# Editing a helical minibinder against a Lactococcus XRE family regulator

The binder covered the C-terminal helices of an XRE family transcriptional regulator from Lactococcus, a surface of leucine, isoleucine and tyrosine side chains bordered by acidic residues and lysines. The 83-residue minibinder met it with the second and third of its three helices.

Target sequence: MMLKDRLKISRINANLTQKQMATLLNISQPYYAKWESGERNPKGDNIQKLSEILNVSPDYLQGRDDGLEDIIEVLKEKTLSEEDKQEIIALLNTYLTNK

Starting binder sequence: SEVREEIREIVRRFREDIREAVERGSRRALLRTIAEAAIEVLEHFRRKYGRLTREERRYLMSILFRQLSDAIEEIEEERRRRQ

Predicted complex (target, then binder):
């Protein structure tokens, strides 16, 4: 799963629009949209801001959490809807963020 | 409520897996157990009610999160008492 995908899932789970994200980051909405399309990648300072706004770890956004990546691969092997996968990933991130 | 009780029964079935993950200190095993419990909750209520809306899925996950957190805390407390 790519950074753009993790970013989009995290925003949807936080009930935020792309416009709201751009406002919180003090950037334009078209500039933010390039991060979710994968045309550009956010840099380190913006990764930390995204992590704080979305209540997810920087490691999750960057795909550096080997334990979570393994579980995501297990979820791909299950016959699950995309909606179910999104909710399960949100639950795992809530646990990781809150302890 | 009936929903909370049904989720509690599901969480109870994962209690030994949670204990094992906590005792090993394995974050990977704990995340896997949480994911498997979530799958079972979603499948259980989908079988009972059919298609679930996004709001219903979020409601179920919020209840599950609370009950899993309580179970994990209880197991951690039990471990501390035995040290």
């Amino acid at each position: 799963m790519m950074l753009k995908d993790r970013l989009k899932i995290s925003r949807i789970n936080a009930n935020l629009t792309q416009k709201q994200m751009a406002t919180l980051l003090n950037i334009s909405q078209p500039y933010y949209a390039k991060w979710e399309s994968g045309e550009r990648n956010p840099k380190g300072d913006n990764i930390q801001k995204l992590s704080e706004i979305l209540n997810v770890s920087p490691d999750y956004l960057q795909g550096r959490d080997d334990g979570l990546e393994d579980i995501i691969e297990v979820l791909k092997e299950k016959t699950l809807s995309e909606e179910d996968k999104q909710e399960i990933i949100a639950l795992l991130n809530t646990y990781l963020t809150n302890k | 409520s009936e929903v909370r009780e049904e989720i509690r029964e599901i969480v109870r079935r994962f209690r030994e897996d949670i204990r094992e993950a906590v005792e090993r200190g394995s974050r990977r095993a704990l995340l896997r157990t949480i994911a498997e419990a979530a799958i079972e909750v979603l499948e259980h209520f989908r079988r009972k009610y059919g298609r679930l809306t996004r709001e219903e899925r979020r409601y179920l996950m919020s209840i599950l999160f609370r009950q899993l957190s309580d179970a994990i805390e209880e197991i951690e407390e039990e471990r501390r008492r035995r040290q």

However plausible they look, the structures and binding effects described here were computed and have not been measured. Each variant was made from and compared with the template, meaning the best design up to that point. All edits were to the binder.

## L30M

Binder L30, on helix 2, rested against target Y95. Changing it to methionine increased predicted affinity, and the edit entered the template. M30 still met Y95, and its flexible side chain may have fitted the ring better. The gain came despite lost contacts between binder R27, R58 and I72 and target D65, N15 and Y95, respectively.

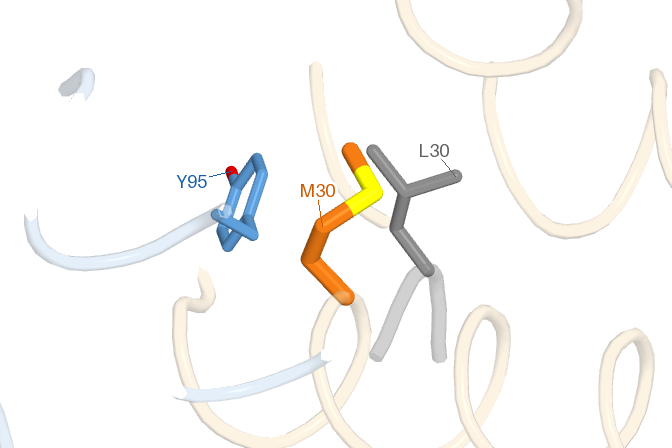
L30M beside target Y95, with the old side chain in gray, the new one in orange and the target in blue. Throughout, dashed lines are the polar contacts of just the one model drawn; the discussion ignores those that don't recur across predictions.

## F65K

Lysine replaced F65, whose ring reached from helix 3 to target L91, T94, Y95 and N98. The edit was predicted to impair binding severely and was dropped. The binder could no longer be placed reliably, probably because a charge was a poor substitute for an aromatic ring on this largely nonpolar patch.

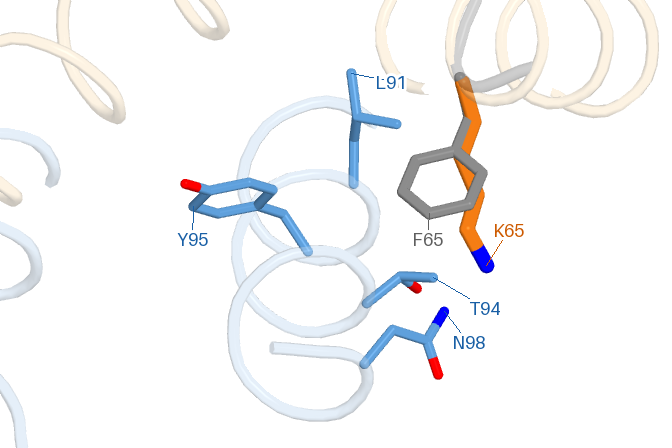
F65K laid onto the template's pose, with target L91, T94, Y95 and N98.

## R27N

R27, at the start of helix 2, lay against target L96. With asparagine there, the modelled interaction got stronger, and the edit was kept. N27 sat against target D66 and hydrogen-bonded to both D66 and K99. A short, neutral amide, able to donate and accept hydrogen bonds, plausibly suited this edge of mixed charge.

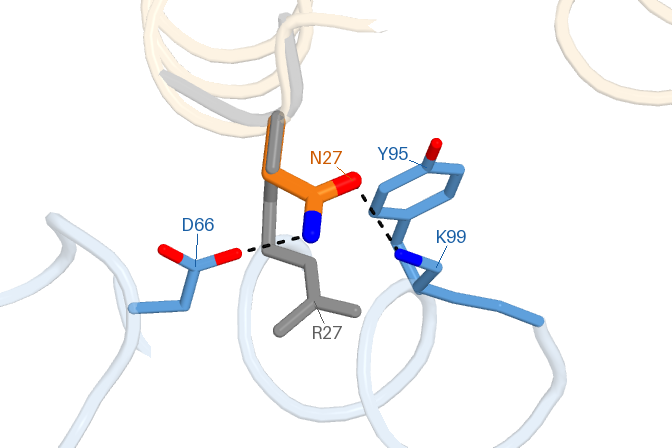
R27N with target D66, Y95 and K99, the old binder laid onto the new pose.

## R58I

On helix 3, R58 formed a salt bridge with target E87 and a hydrogen bond to the backbone of target N13. Isoleucine was expected to hurt, so arginine stayed. I58 only grazed E87, and the missing polar bonds were the likely cost. Elsewhere, binder A38 gained contact with target I88, while N27 lost its hydrogen bond to target D66.

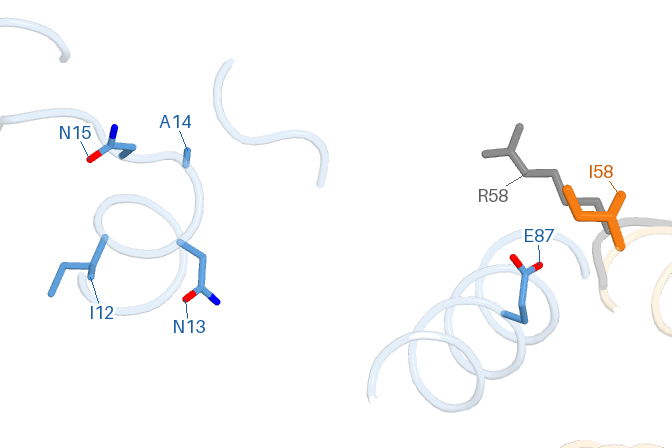
R58I with target I12, N13, A14, N15 and E87.

## A35G

This edit removed the methyl group of A35, which touched target L92 from helix 2. Predicted affinity decreased, and alanine was retained. G35 made only faint contact with target I71, I88 and L92. Neighbouring binder residues picked up contacts, but these apparently did not offset the lost methyl and glycine's weak preference for helices. The hydrogen bond from N27 to target D66 also disappeared.

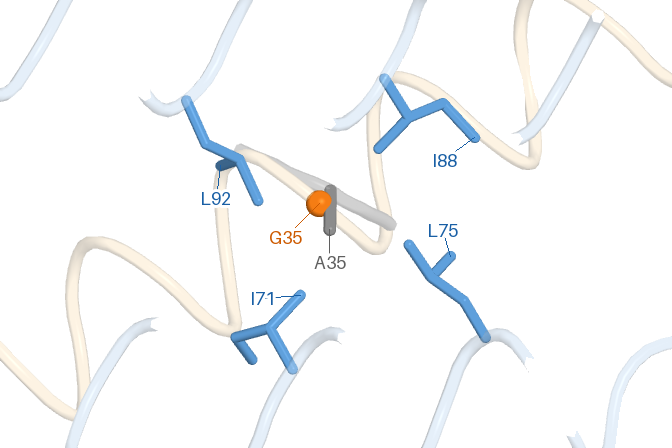
A35G among target I71, L75, I88 and L92.

## L31V

L31 on helix 2 nestled among target L68, L92, Y95 and L96. The valine variant was far less likely to bind, by the model, and was set aside. It gave no dependable bound structure. Shorter and branched close to the backbone, valine probably could not fill the space that leucine occupied.

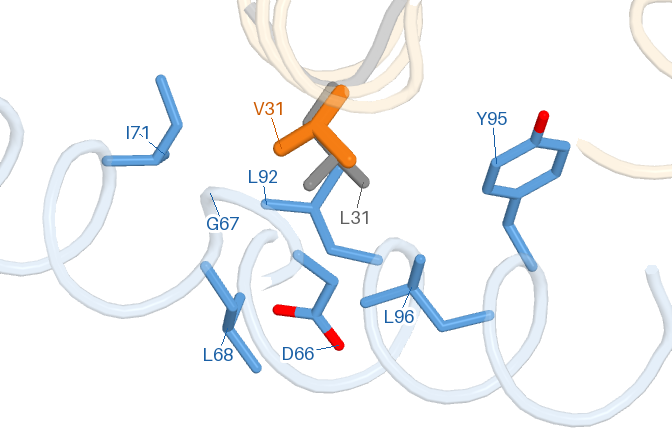
L31V with target residues including L68, I71, L92, Y95 and L96.

## L42A

Further along helix 2, L42 contacted target D84 and I88. Trimming it to alanine made the modelled interaction much weaker, and the template kept leucine. A42 still touched D84 but no longer reached I88, which likely left a hydrophobic gap. New contacts from binder A38 to target I88 and from binder I39 to target L75 did not rescue the variant.

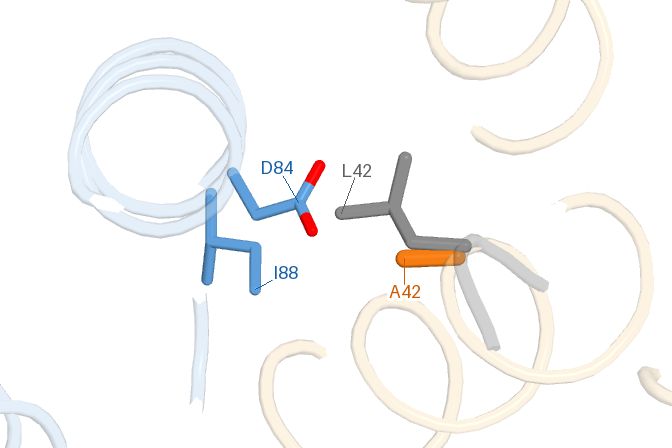
L42A beside target D84 and I88.

## R57H

R57 on helix 3 ran alongside target E83 and E87. Histidine in its place was expected to hurt considerably and was not adopted. H57 kept those neighbours and added a hydrogen bond to target D84, so its own contacts did not explain the result. Binder N27, R54 and R58 lost hydrogen bonds to the target, however, and a mostly neutral histidine may have matched this acidic patch poorly.

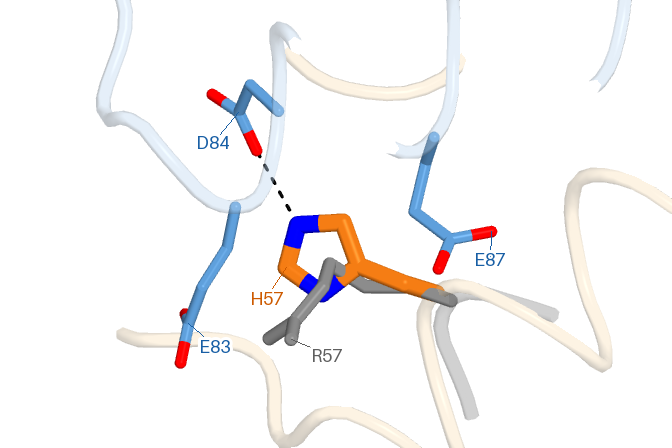
R57H facing target E83, D84 and E87.

## R32Q+R57K

R32 on helix 2 only brushed target I71 and V74, while R57 lay along target E83 and E87. Replacing them with glutamine and lysine was predicted to improve binding, and both edits were carried forward.

Q32 settled against I71, and K57 formed salt bridges with target E83 and D84. Binder R28 and A38 also gained contacts, while N27, R54 and R58 lost the same hydrogen bonds as in R57H, suggesting that those losses alone had not caused that variant's decline. Closer packing or better charge pairing could have helped here, but neither edit was tested alone.

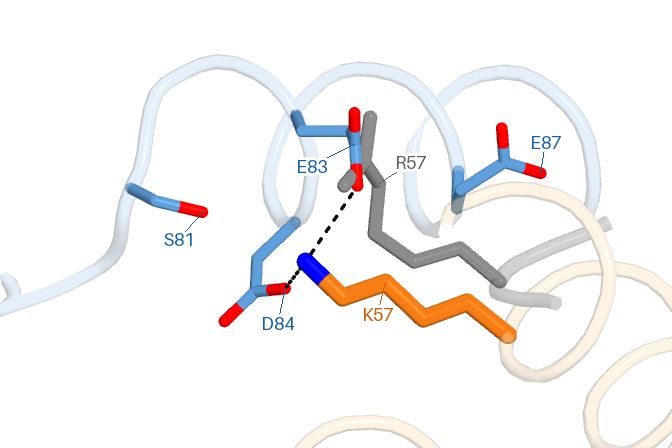
The R57K edit with target S81, E83, D84 and E87.

## Q32L

The newly placed Q32, in contact with target I71, was changed to leucine. Predicted affinity increased, and this variant became the template. L32 had the same partner, and a nonpolar side chain was presumably the better match for isoleucine. Binder L31 now reached I71 too, as R28 lost contact with target G67 and I71.

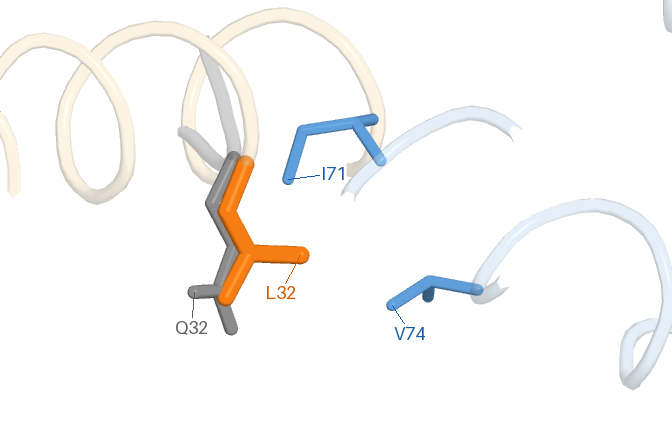
Q32L beside target I71 and V74.

## E36D+E56D

Neither E36 on helix 2 nor E56 on helix 3 had a consistent partner on the target. Shortening both to aspartate left predicted affinity about the same, and the template stood. D36 formed a salt bridge with target K78, whereas D56 remained without a partner. The added contact brought no evident benefit to the pair.

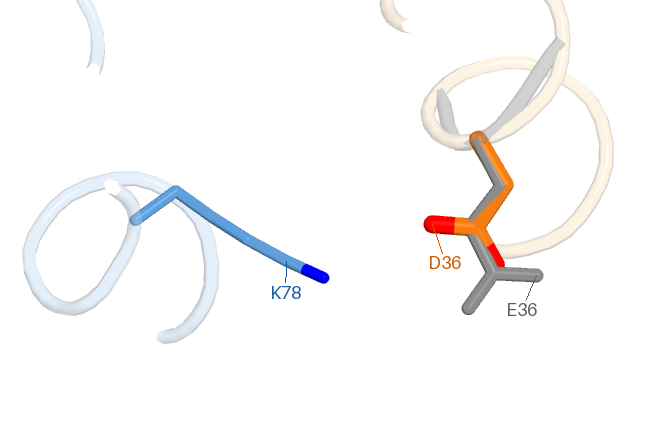
The E36D edit of the pair with target K78, the old binder laid onto the new pose.

## E36D

E36, which made no lasting contact with the target, was next changed alone. The modelled interaction was essentially unchanged, and the edit was not kept. The salt bridge from D36 to target K78 appeared again. Exposed ion pairs often yield little because water competes for both charges, which may have been the case here.

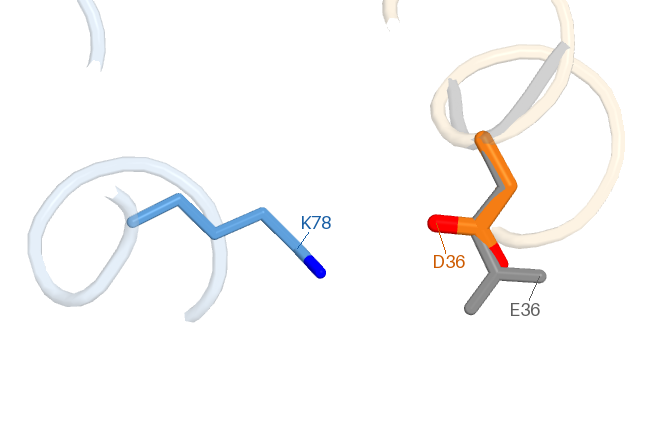
E36D alone with target K78, the old binder superimposed on the new pose.

## R51P

R51 sat in the loop between helices 2 and 3, without a regular target contact. Proline was expected neither to help nor to hurt, so the template remained as it was. P51 did not engage the target either, and the loop seemed to tolerate its more rigid backbone.

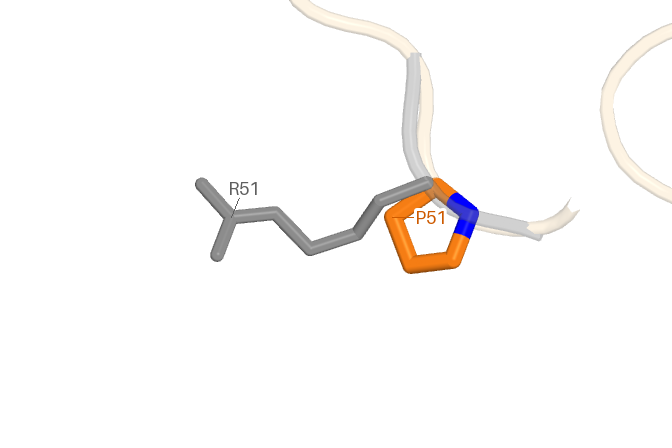
R51P, the old binder laid onto the new pose, with no target residue near enough to draw.

## E5R+E56D

E5 on helix 1 and E56 on helix 3 both lacked stable contacts with the target. With arginine and aspartate in their places, predicted affinity decreased sharply, and both edits were discarded. No trustworthy bound arrangement emerged, and the contacts offered no explanation. E56D had been tolerated alongside E36D, so the charge reversal at position 5 may have disturbed the binder itself, but E5R was never isolated.

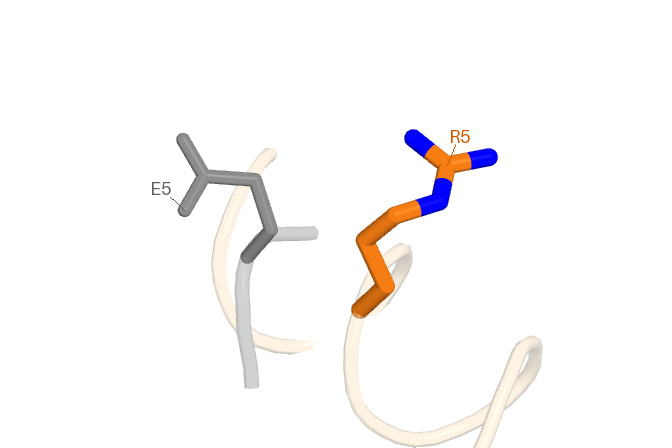
The E5R edit laid onto the template's pose, with no target residue near enough to draw.

## F65H

F65, lying across target L91, T94, Y95 and N98, was exchanged for histidine. The variant was less likely to bind, by the model, and phenylalanine stayed. H65 held on to L91 and T94 but lost Y95 and N98. Together with F65K, this suggested that the patch preferred a large nonpolar ring, which a smaller, polar one could only partly replace.

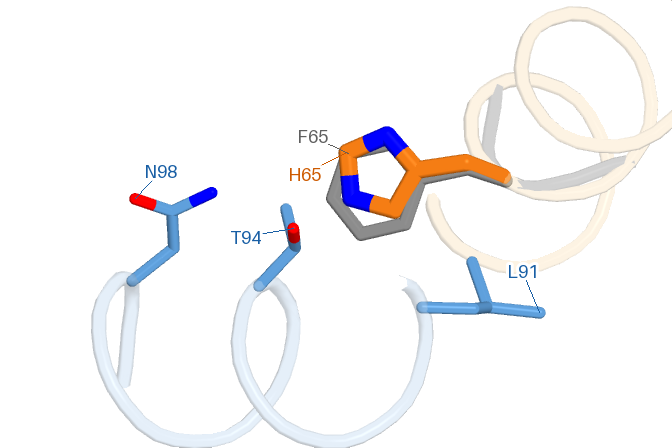
F65H with target L91, T94 and N98, the old binder laid onto the new pose.

## L32P

Proline replaced L32, which leaned on target I71 from helix 2. This was predicted to impair binding greatly, and leucine was retained. The variant had no reliable placement on the target. Since arginine, glutamine and leucine had all been accommodated here, the likely cause was proline's disruption of the helical backbone beside L31.

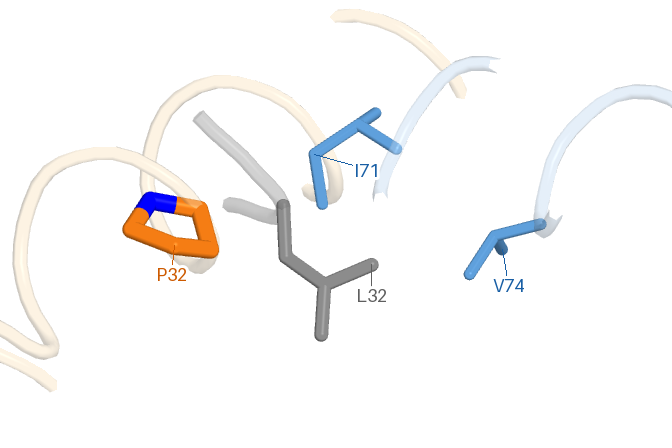
L32P laid onto the template's pose, with target I71 and V74.

## R27N+L30M+R32L+R57K

The best design was the template reached with Q32L, which differed from the start by R27N+L30M+R32L+R57K. Its predicted affinity was far higher than that of the starting binder, and its interface was modelled with confidence.

Final binder sequence: SEVREEIREIVRRFREDIREAVERGSNRAMLLTIAEAAIEVLEHFRRKYGRLTREEKRYLMSILFRQLSDAIEEIEEERRRRQ

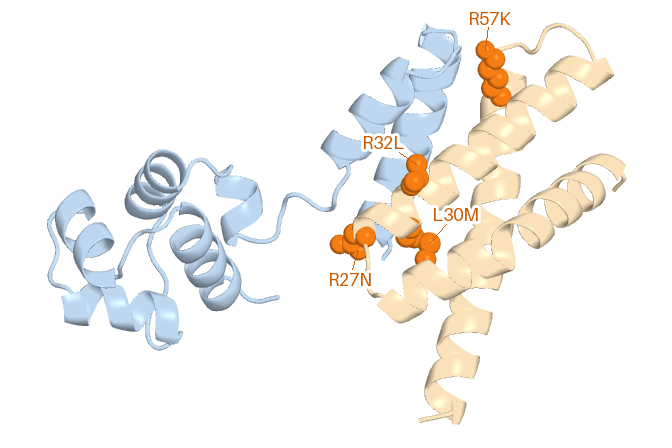
The whole final complex, with the target in pale blue, the binder in pale orange and the side chains that differ from the start as orange spheres.

## What the predictions favored

The predictions favored a hydrophobic face on binder helix 2, covering target I71, I88, L91, L92 and Y95. Among the residues tried, that meant leucine at 31, 32 and 42, methionine at 30 and alanine at 35. Binder I34, A38 and I39 completed the face but were never varied. From helix 3, phenylalanine at 65 best suited the patch around target L91 and Y95.

At the rim, the modelled interface favored a small amide at binder position 27, near target D66 and K99, and positive charge opposite target E83, D84 and E87. Binder R46, K57 and R58 supplied that charge, though R46 was never edited and lysine at 57 was introduced only as part of a pair.

The predictions argued against shrinking binder residues 31, 35 or 42, placing polar side chains at 65, removing the charge at 57 or 58, or putting proline within helix 2. An extra salt bridge to target K78 offered no predicted gain, and edits outside the interface were not always harmless.